# Substitutions in a nanobody against a Variovorax DUF4265 protein

The target was a DUF4265 domain-containing protein from Variovorax.

Target sequence: MALDMYLEVDGSEADWEVAKALLYELGMPRLDEHRPRTLWGALGNGEVFAEAQWAPLRSRNEIIAEGKHGCKFVVTCEFSFRINNSMYDEAVATIKTFLTRLTDRTCMQFVLSFQYEDVRAIRDRERGFEWFWNESR

Starting nanobody, numbered sequentially along the chain: QVQLVESGGGLVQSGDSLRLSCTASGRISDLLIIGWYRQAPGKRRELVADIVLQTLLIYADSVKGRFTISRDNTKDTVYLQMNSLKPEDTAVYYCNALAPPGGGEYWGKGTQVTVSS

Predicted complex (target, then binder):
């Protein structure tokens, strides 16, 4: 069974270039930027299939994710991560590595959620990076 | 596997300049990102400057206009020119690199910069 996570992000074009470099190091093919501002591919050993889009076409540029996060920013990038269930722990680690590196290298704010409903990580400029994705297995 | 060696740190006065160097054991033109972080006592390590994908230069707001990152691919060396130094620039400065896919992230041992008033 696949699990879909969504990451909603604010950021600049420079931040988008950083994000692409980070995904590429994690295994995404760099030459496979399939359309302008969009790329997709498997990360690591296939534990995550990611899709990334800068300036997504949406009727509103607000955060879609529900639940307690308190974040308020204009969404300029969106990532989806489809988790391979047989590699769940590896997938969680890969996503955490990506978010940690984004946090270290950019001022991006973000909300990571399961299907826009269950928030698993956030970063905003007031609170910093908070990870809720779980340890309670 | 990449080794990074920093040099050029020292004790200087407010307003002075310093140039840091970081020499890589491999070709810096192959790295996805190479740059500088710093860590002051009691603070988290923070980005100072990056060269991203060979062409994009990124600077922390606190150093824009004062610091310049550059590279010499023939010497596999990246530089940080630090002008108009302030006491708040006091920190250990680390060279950092993001290697090609599967190579991971690498850190130098750091070089101390101390700016006295």
């Amino acid at each position: 069974m696949a699990l879909d996570m969504y990451l909603e992000v604010d950021g600049s074009e420079a931040d988008w270039e950083v994000a692409k470099a980070l995904l590429y190091e994690l295994g995404m093919p760099r030459l496979d930027e399939h359309r302008p501002r969009t790329l997709w591919g498997a990360l690591g050993n296939g534990e995550v299939f990611a899709e990334a889009q800068w300036a997504p076409l949406r009727s509103r540029n607000e955060i879609i994710a529900e639940g307690k996060h308190g974040c308020k920013f204009v969404v300029t990038c969106e990532f989806s991560f489809r988790i391979n269930n047989s590699m769940y722990d590896e997938a969680v680690a890969t996503i955490k590595t990506f978010l940690t590196r984004l946090t270290d290298r950019t001022c991006m704010q973000f909300v990571l959620s399961f299907q826009y409903e269950d928030v698993r990580a956030i970063r905003d400029r007031e609170r910093g990076f908070e990870w809720f994705w779980n340890e309670s297995r | 596997q990449v080794q990074l060696v920093e040099s050029g740190g020292g004790l200087v006065q407010s307003g002075d300049s310093l140039r840091l160097s970081c020499t890589a054991s491999g070709r810096i033109s192959d790295l996805l990102i190479i740059g500088w972080y710093r860590q002051a006592p009691g603070k988290r390590r923070e980005l100072v400057a990056d060269i991203v994908l060979q062409t994009l230069l990124i600077y922390a707001d606190s150093v824009k206009g004062r610091f310049t990152i550059s590279r010499d691919n023939t010497k596999d060396t990246v530089y940080l020119q630090m002008n108009s130094l302030k006491p708040e620039d006091t920190a250990v400065y680390y060279c950092n690199a993001l290697a090609p896919p599967g190579g991971g992230e690498y850190w130098g041992k750091g070089t101390q910069v101390t700016v006295s008033s």

All structures and binding outcomes described here were predicted by computation, and none was measured.

## L32N/I33F/P101G

Predicted affinity rose with L32N/I33F/P101G, which became the running best. In the binder's CDR1, Leu32 had rested against target Tyr24 and Glu25, whereas Asn32 hydrogen-bonded to Glu25. Phe33 kept the contacts of Ile33 with target Ala21 and Arg105 and added Leu22 and Glu25, suggesting that the broader ring covered this helical surface better. In CDR3, Gly101 gave up the proline's contact with target Tyr24.

Binder Tyr37 also gained a hydrogen bond to target Asp104, while CDR2 lost packing around target Ala14, Glu17 and Val18. No single substitution could be credited with the gain.

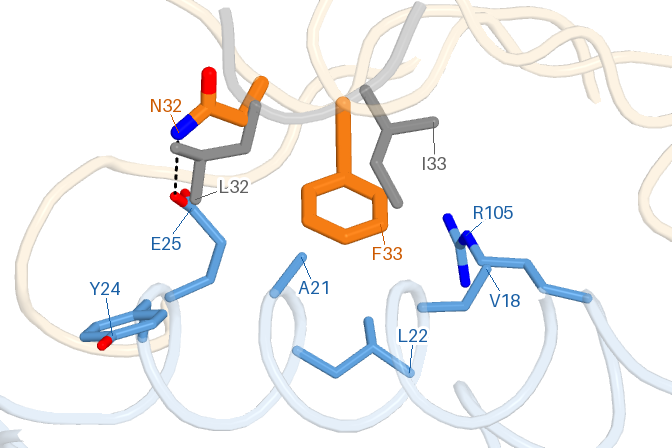
I33F and L32N beside target Val18, Ala21, Leu22, Tyr24, Glu25 and Arg105, with old side chains gray, new ones orange and target residues blue. These views use one predicted model apiece and draw its polar contacts as dashes; some don't hold up in repeat predictions, and the text doesn't count them.

## L53D/L56I/E105D

The L53D/L56I/E105D variant ranked far worse and could not be placed reliably on the target. Binder Leu53 had packed against target Ala21, Leu56 had grazed Val18, and Glu105 had formed a salt bridge with Arg101. Aspartate may have been too polar for the alanine contact or too short for the salt bridge.

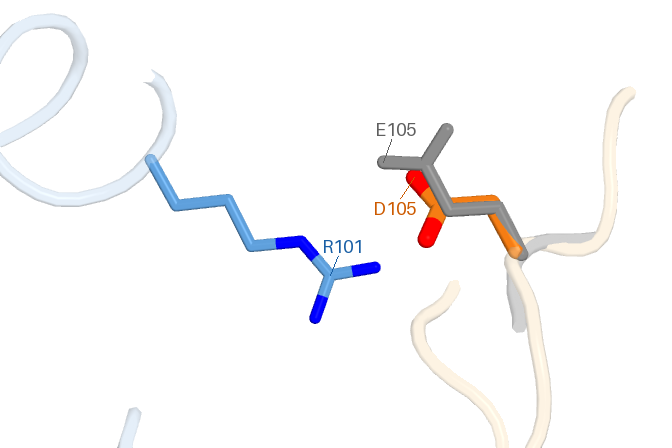
E105D laid onto the earlier pose, beside target Arg101.

## G102V

G102V was predicted to be advantageous and was carried forward. In CDR3, Gly102 had made a backbone-to-backbone hydrogen bond with target Glu25, a role held by Gly101 in the new running best. Val102 lightly touched target Glu25, Leu26, Gly44 and Asn45. A little added nonpolar surface may have helped, although such faint contacts did not clearly explain the gain.

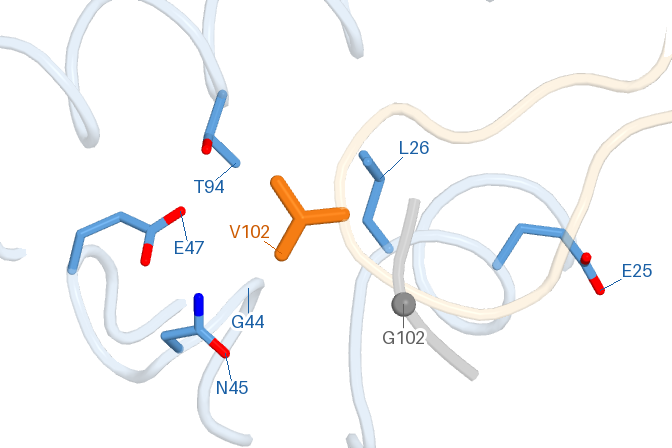
G102V among target Glu25, Leu26, Gly44, Asn45, Glu47 and Thr94.

## I58M/G101F/G104L

Predicted affinity fell sharply with I58M/G101F/G104L, and no dependable complex emerged. Binder Ile58 had lain against target Arg105, while the backbones of Gly101 and Gly104 had hydrogen-bonded to target Glu25 and Arg101, respectively. Glycine permits backbone angles that other residues resist, so bulky replacements may have distorted CDR3.

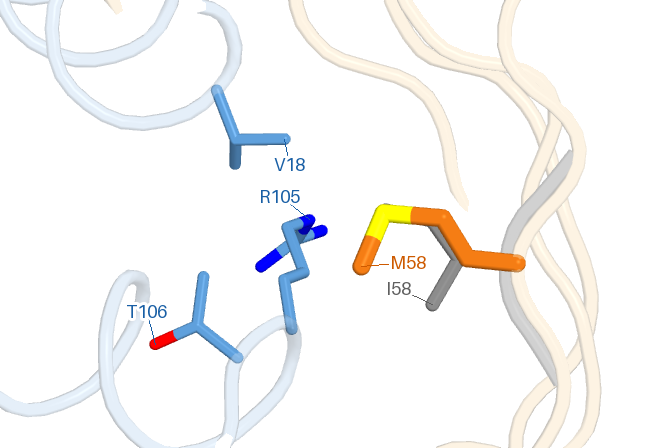
I58M superimposed on the earlier pose, with target Val18, Arg105 and Thr106.

## L98K

By the model, L98K alone made the nanobody far less likely to bind. Leu98 in CDR3 had packed against target Glu25 and Arg101, and the lysine variant had no credible pose. Although lysine could in principle pair with the glutamate, it probably sacrificed nonpolar packing and brought positive charge too near the arginine.

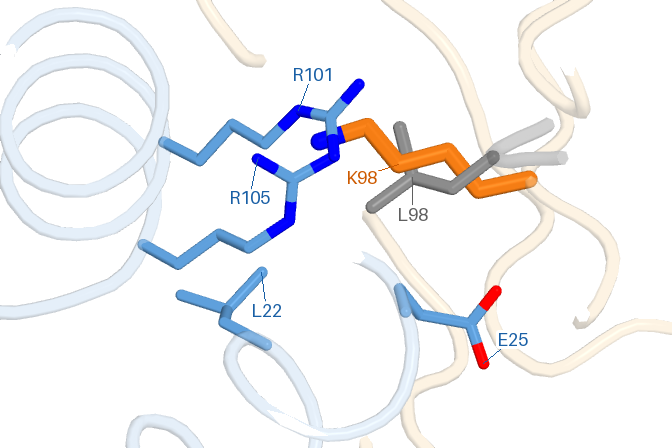
L98K laid onto the earlier pose, among target Leu22, Glu25, Arg101 and Arg105.

## F33L/D50N/G101A

F33L/D50N/G101A was predicted to be severely damaging, leaving the binding geometry unresolved. Target Arg105 had both touched binder Phe33 and formed a salt bridge with Asp50 of CDR2. Losing the ring and the negative charge plausibly weakened both interactions, and alanine may have disturbed the backbone bond from binder Gly101 to target Glu25.

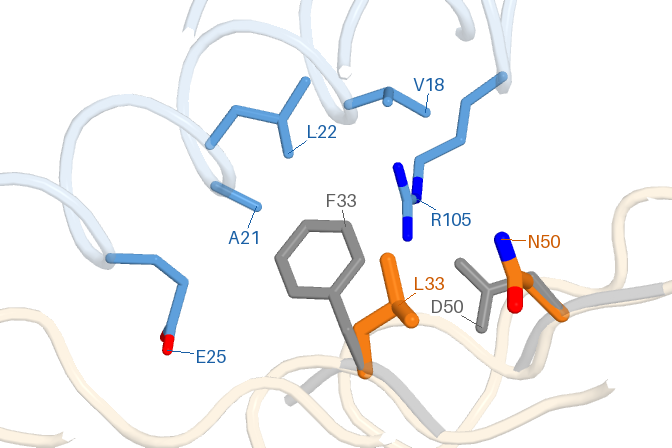
F33L and D50N overlaid on the earlier pose, with target Val18, Ala21, Leu22, Glu25 and Arg105.

## I58Q/L98D/G104E

I58Q/L98D/G104E ranked far below the running best and yielded no trustworthy pose. Polar groups replaced binder Ile58 and Leu98, which had packed against the target's Arg105 and Arg101, and glutamate replaced the glycine whose backbone bonded to Arg101. Acids might seem suited to these arginines, but binder Asp98 would also have faced target Glu25, probably unfavorably.

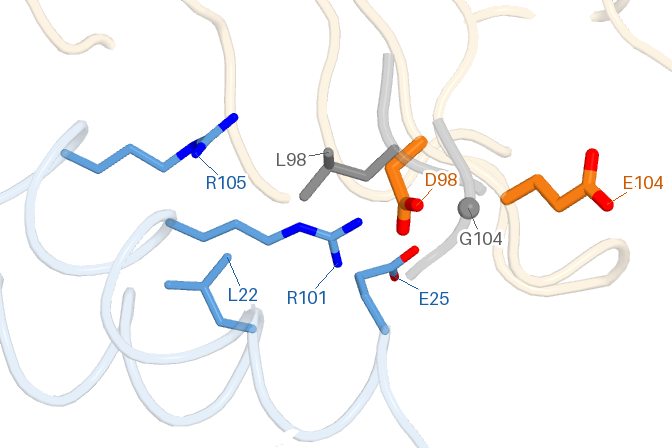
L98D and G104E laid onto the earlier pose, near target Leu22, Glu25, Arg101 and Arg105.

## N96R/L98N/G103R

With N96R/L98N/G103R, predicted affinity dropped steeply and the nanobody's placement became uncertain. In CDR3, Asn96 had only brushed target Arg105, and Gly103 had brushed Leu26 and Arg101. The new arginines may have been repelled by those of the target, while asparagine removed the hydrophobic side chain of binder Leu98.

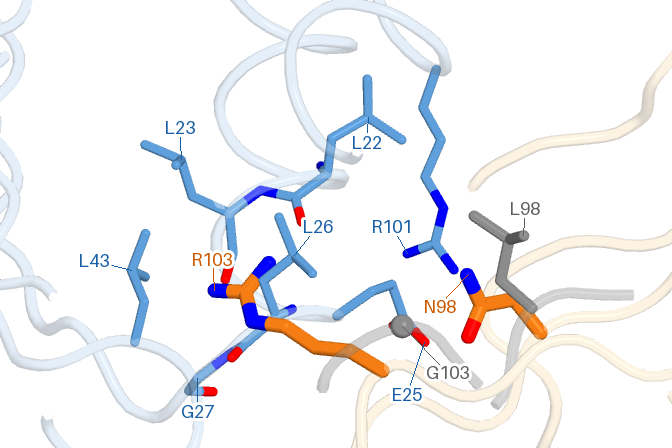
G103R and L98N overlaid on the earlier pose, with target residues including Leu22, Glu25, Leu26 and Arg101.

## N32E/I58V/G104A

The model judged N32E/I58V/G104A much less likely to bind and found no convincing pose. Binder Asn32 had hydrogen-bonded to target Glu25, so glutamate would have replaced a donor with a like charge. Valine may also have reduced packing on target Arg105, and alanine may have strained the backbone that bonded to target Arg101.

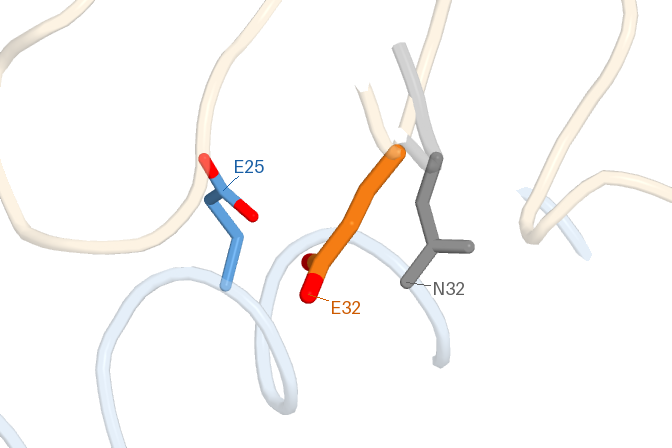
N32E beside target Glu25.

## E105D

On its own, the conservative substitution E105D ranked far worse. Binder Glu105 had packed against target Arg101 and formed a salt bridge with it, whereas the shorter Asp105 paired with target Arg105. Framework residues Tyr37 and Leu47 lost their respective hydrogen bond and packing with target Asp104, and binder Ile58 moved from target Arg105 to Val18. New contacts, including a hydrogen bond from binder Asn96 to target Arg105, did not compensate. Side-chain reach apparently mattered even with the charge preserved.

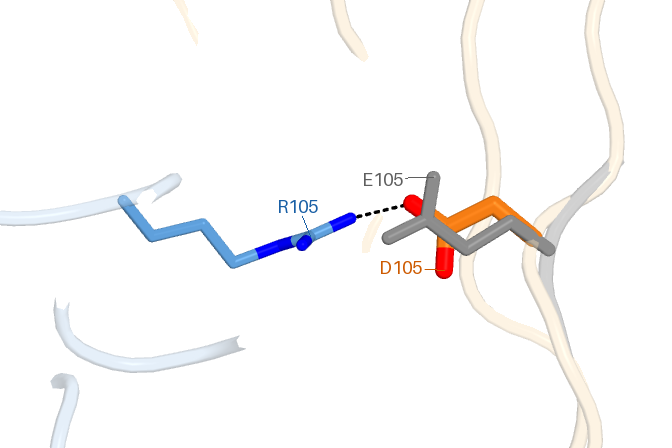
E105D beside target Arg105, with the old binder laid onto the new pose.

## F33E/L98E/P100R

A large fall in predicted affinity followed F33E/L98E/P100R, with no reliable complex. Binder Phe33 and Leu98 had both packed against target Glu25, which Pro100 only grazed. The two glutamates probably stripped away hydrophobic contact while crowding negative charge around that residue.

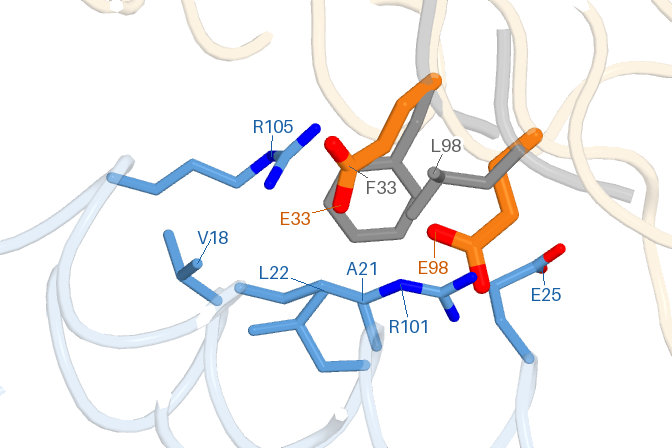
F33E and L98E superimposed on the earlier pose, with target Val18, Ala21, Leu22, Glu25, Arg101 and Arg105.

## N32K/V52L/E105Q

N32K/V52L/E105Q was predicted to be highly damaging, and the pose shifted. Despite its complementary charge, binder Lys32 scarcely reached target Glu25, and neutral Gln105 lost the salt bridge to target Arg101. In CDR2, Val52 had lacked a steady contact, but Leu52 settled on target Ala21 and Leu22. Binder Phe33 lost those same partners and Arg105, suggesting that the larger leucine competed with the ring.

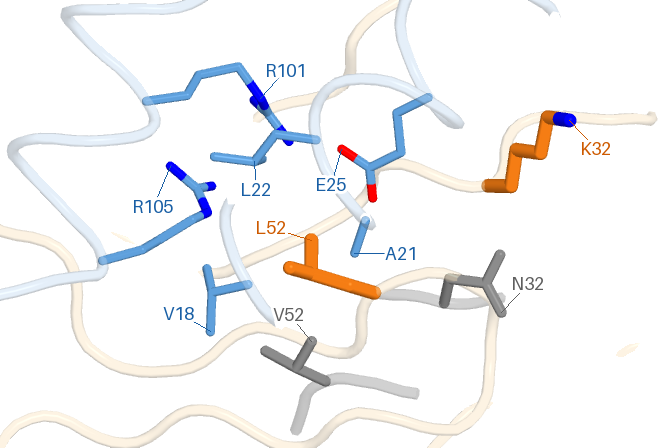
V52L and N32K with target Val18, Ala21, Leu22, Glu25, Arg101 and Arg105.

## N32G/A99V/G101T

The N32G/A99V/G101T variant ranked much worse. Target Glu25 lost its hydrogen bonds to binder Asn32 and the Gly101 backbone, and the replacements merely skimmed it, as did both alanine and valine at binder position 99. Binder Ile58 also exchanged target Arg105 for Val18. The missing hydrogen bonds offered the likeliest explanation.

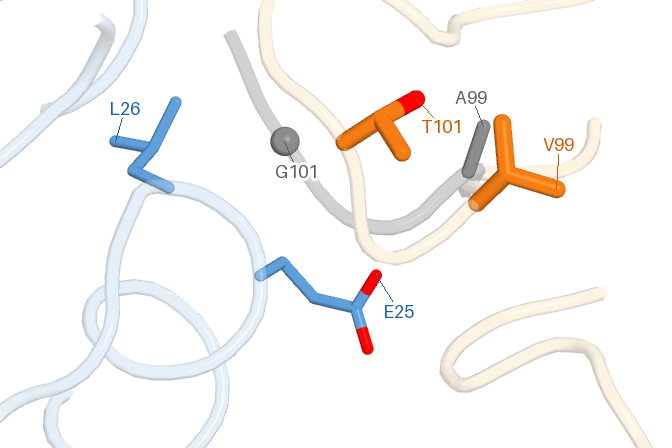
G101T and A99V near target Glu25 and Leu26.

## P100R

P100R was predicted to be tolerated, ranking about level with the running best, and was not kept. Where Pro100 of CDR3 had hardly met target Glu25, Arg100 packed against it and hydrogen-bonded to the backbone of target Tyr24 and Gly27. Binder Leu98, however, lost its packing on Glu25. That loss, or the cost of ordering a flexible side chain, may have offset the gains.

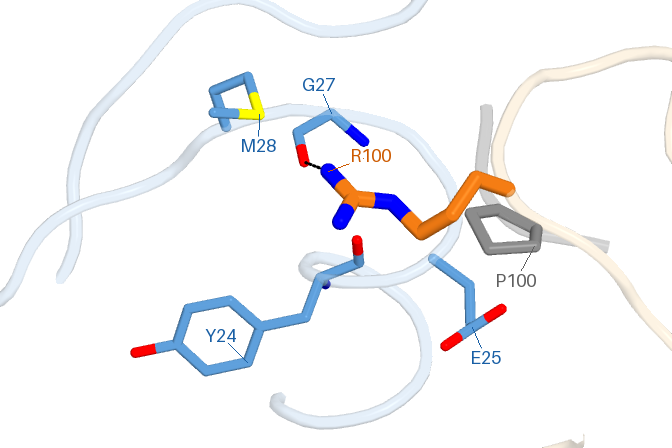
P100R with target Tyr24, Glu25, Gly27 and Met28.

## F33L

F33L by itself lowered predicted affinity greatly and left no well-defined pose. Binder Phe33 had spanned target Ala21, Leu22, Glu25 and Arg105. Hydrophobicity alone seemed insufficient, since leucine lacks the ring's broad, flat face. The starting design had adopted a pose with isoleucine here, so the dependence on phenylalanine may have reflected the surrounding substitutions.

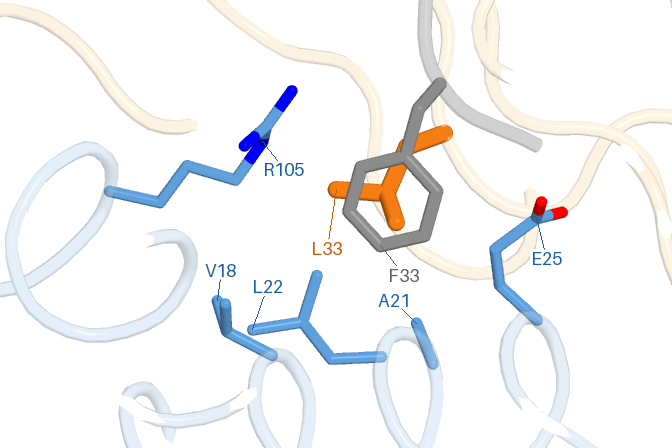
F33L laid onto the earlier pose, among target Val18, Ala21, Leu22, Glu25 and Arg105.

## V102Y

Predicted affinity was essentially unchanged by V102Y, and the running best stood. Binder Tyr102 packed against Gly44 in a target loop, replacing the valine's scattered light contacts. This position appeared able to accommodate either a small branched side chain or an aromatic one.

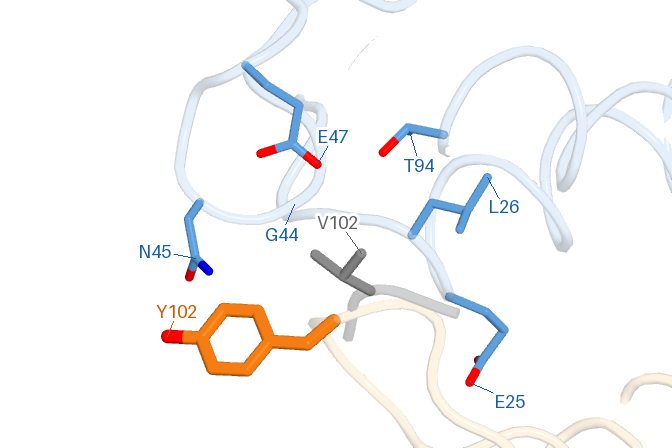
V102Y among target Glu25, Leu26, Gly44, Asn45, Glu47 and Thr94.

## The final design: L32N/I33F/P101G/G102V

The best design overall carried L32N/I33F/P101G/G102V. It ranked better than the starting nanobody, and its interface was predicted with moderate confidence.

Final sequence: QVQLVESGGGLVQSGDSLRLSCTASGRISDLNFIGWYRQAPGKRRELVADIVLQTLLIYADSVKGRFTISRDNTKDTVYLQMNSLKPEDTAVYYCNALAPGVGGEYWGKGTQVTVSS

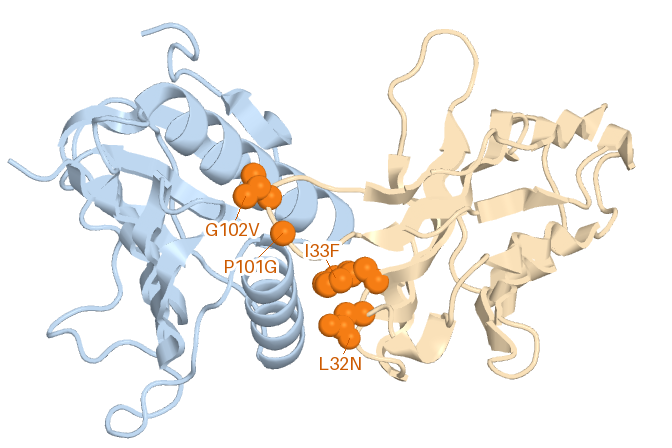
The final complex, with the target pale blue, the binder pale orange and side chains that differ from the start as orange spheres.

## What the predictions favored

The predictions favored a binder that engaged the target's helices around Glu25, Arg101 and Arg105 with hydrophobic packing flanked by polar bonds. Single substitutions gave the clearest support for an aromatic ring at binder position 33, a nonpolar leucine at 98 and the full reach of glutamate at 105.

Less direct evidence supported a hydrogen-bonding asparagine at binder position 32, an acid at 50, and glycines at 101 and 104 for their backbone bonds. Binder Tyr37, Leu47, Leu53 and Ile58 completed the packing but were never varied alone. Position 100 tolerated arginine, and at 102 valine ranked above glycine and about level with tyrosine.

The changes to avoid, by the model, were shrinking the binder's Phe33, putting charge in place of Leu98 and shortening Glu105. Combinations that enlarged the remaining CDR3 glycines or brought like charges toward target Glu25 or the two arginines also fared poorly.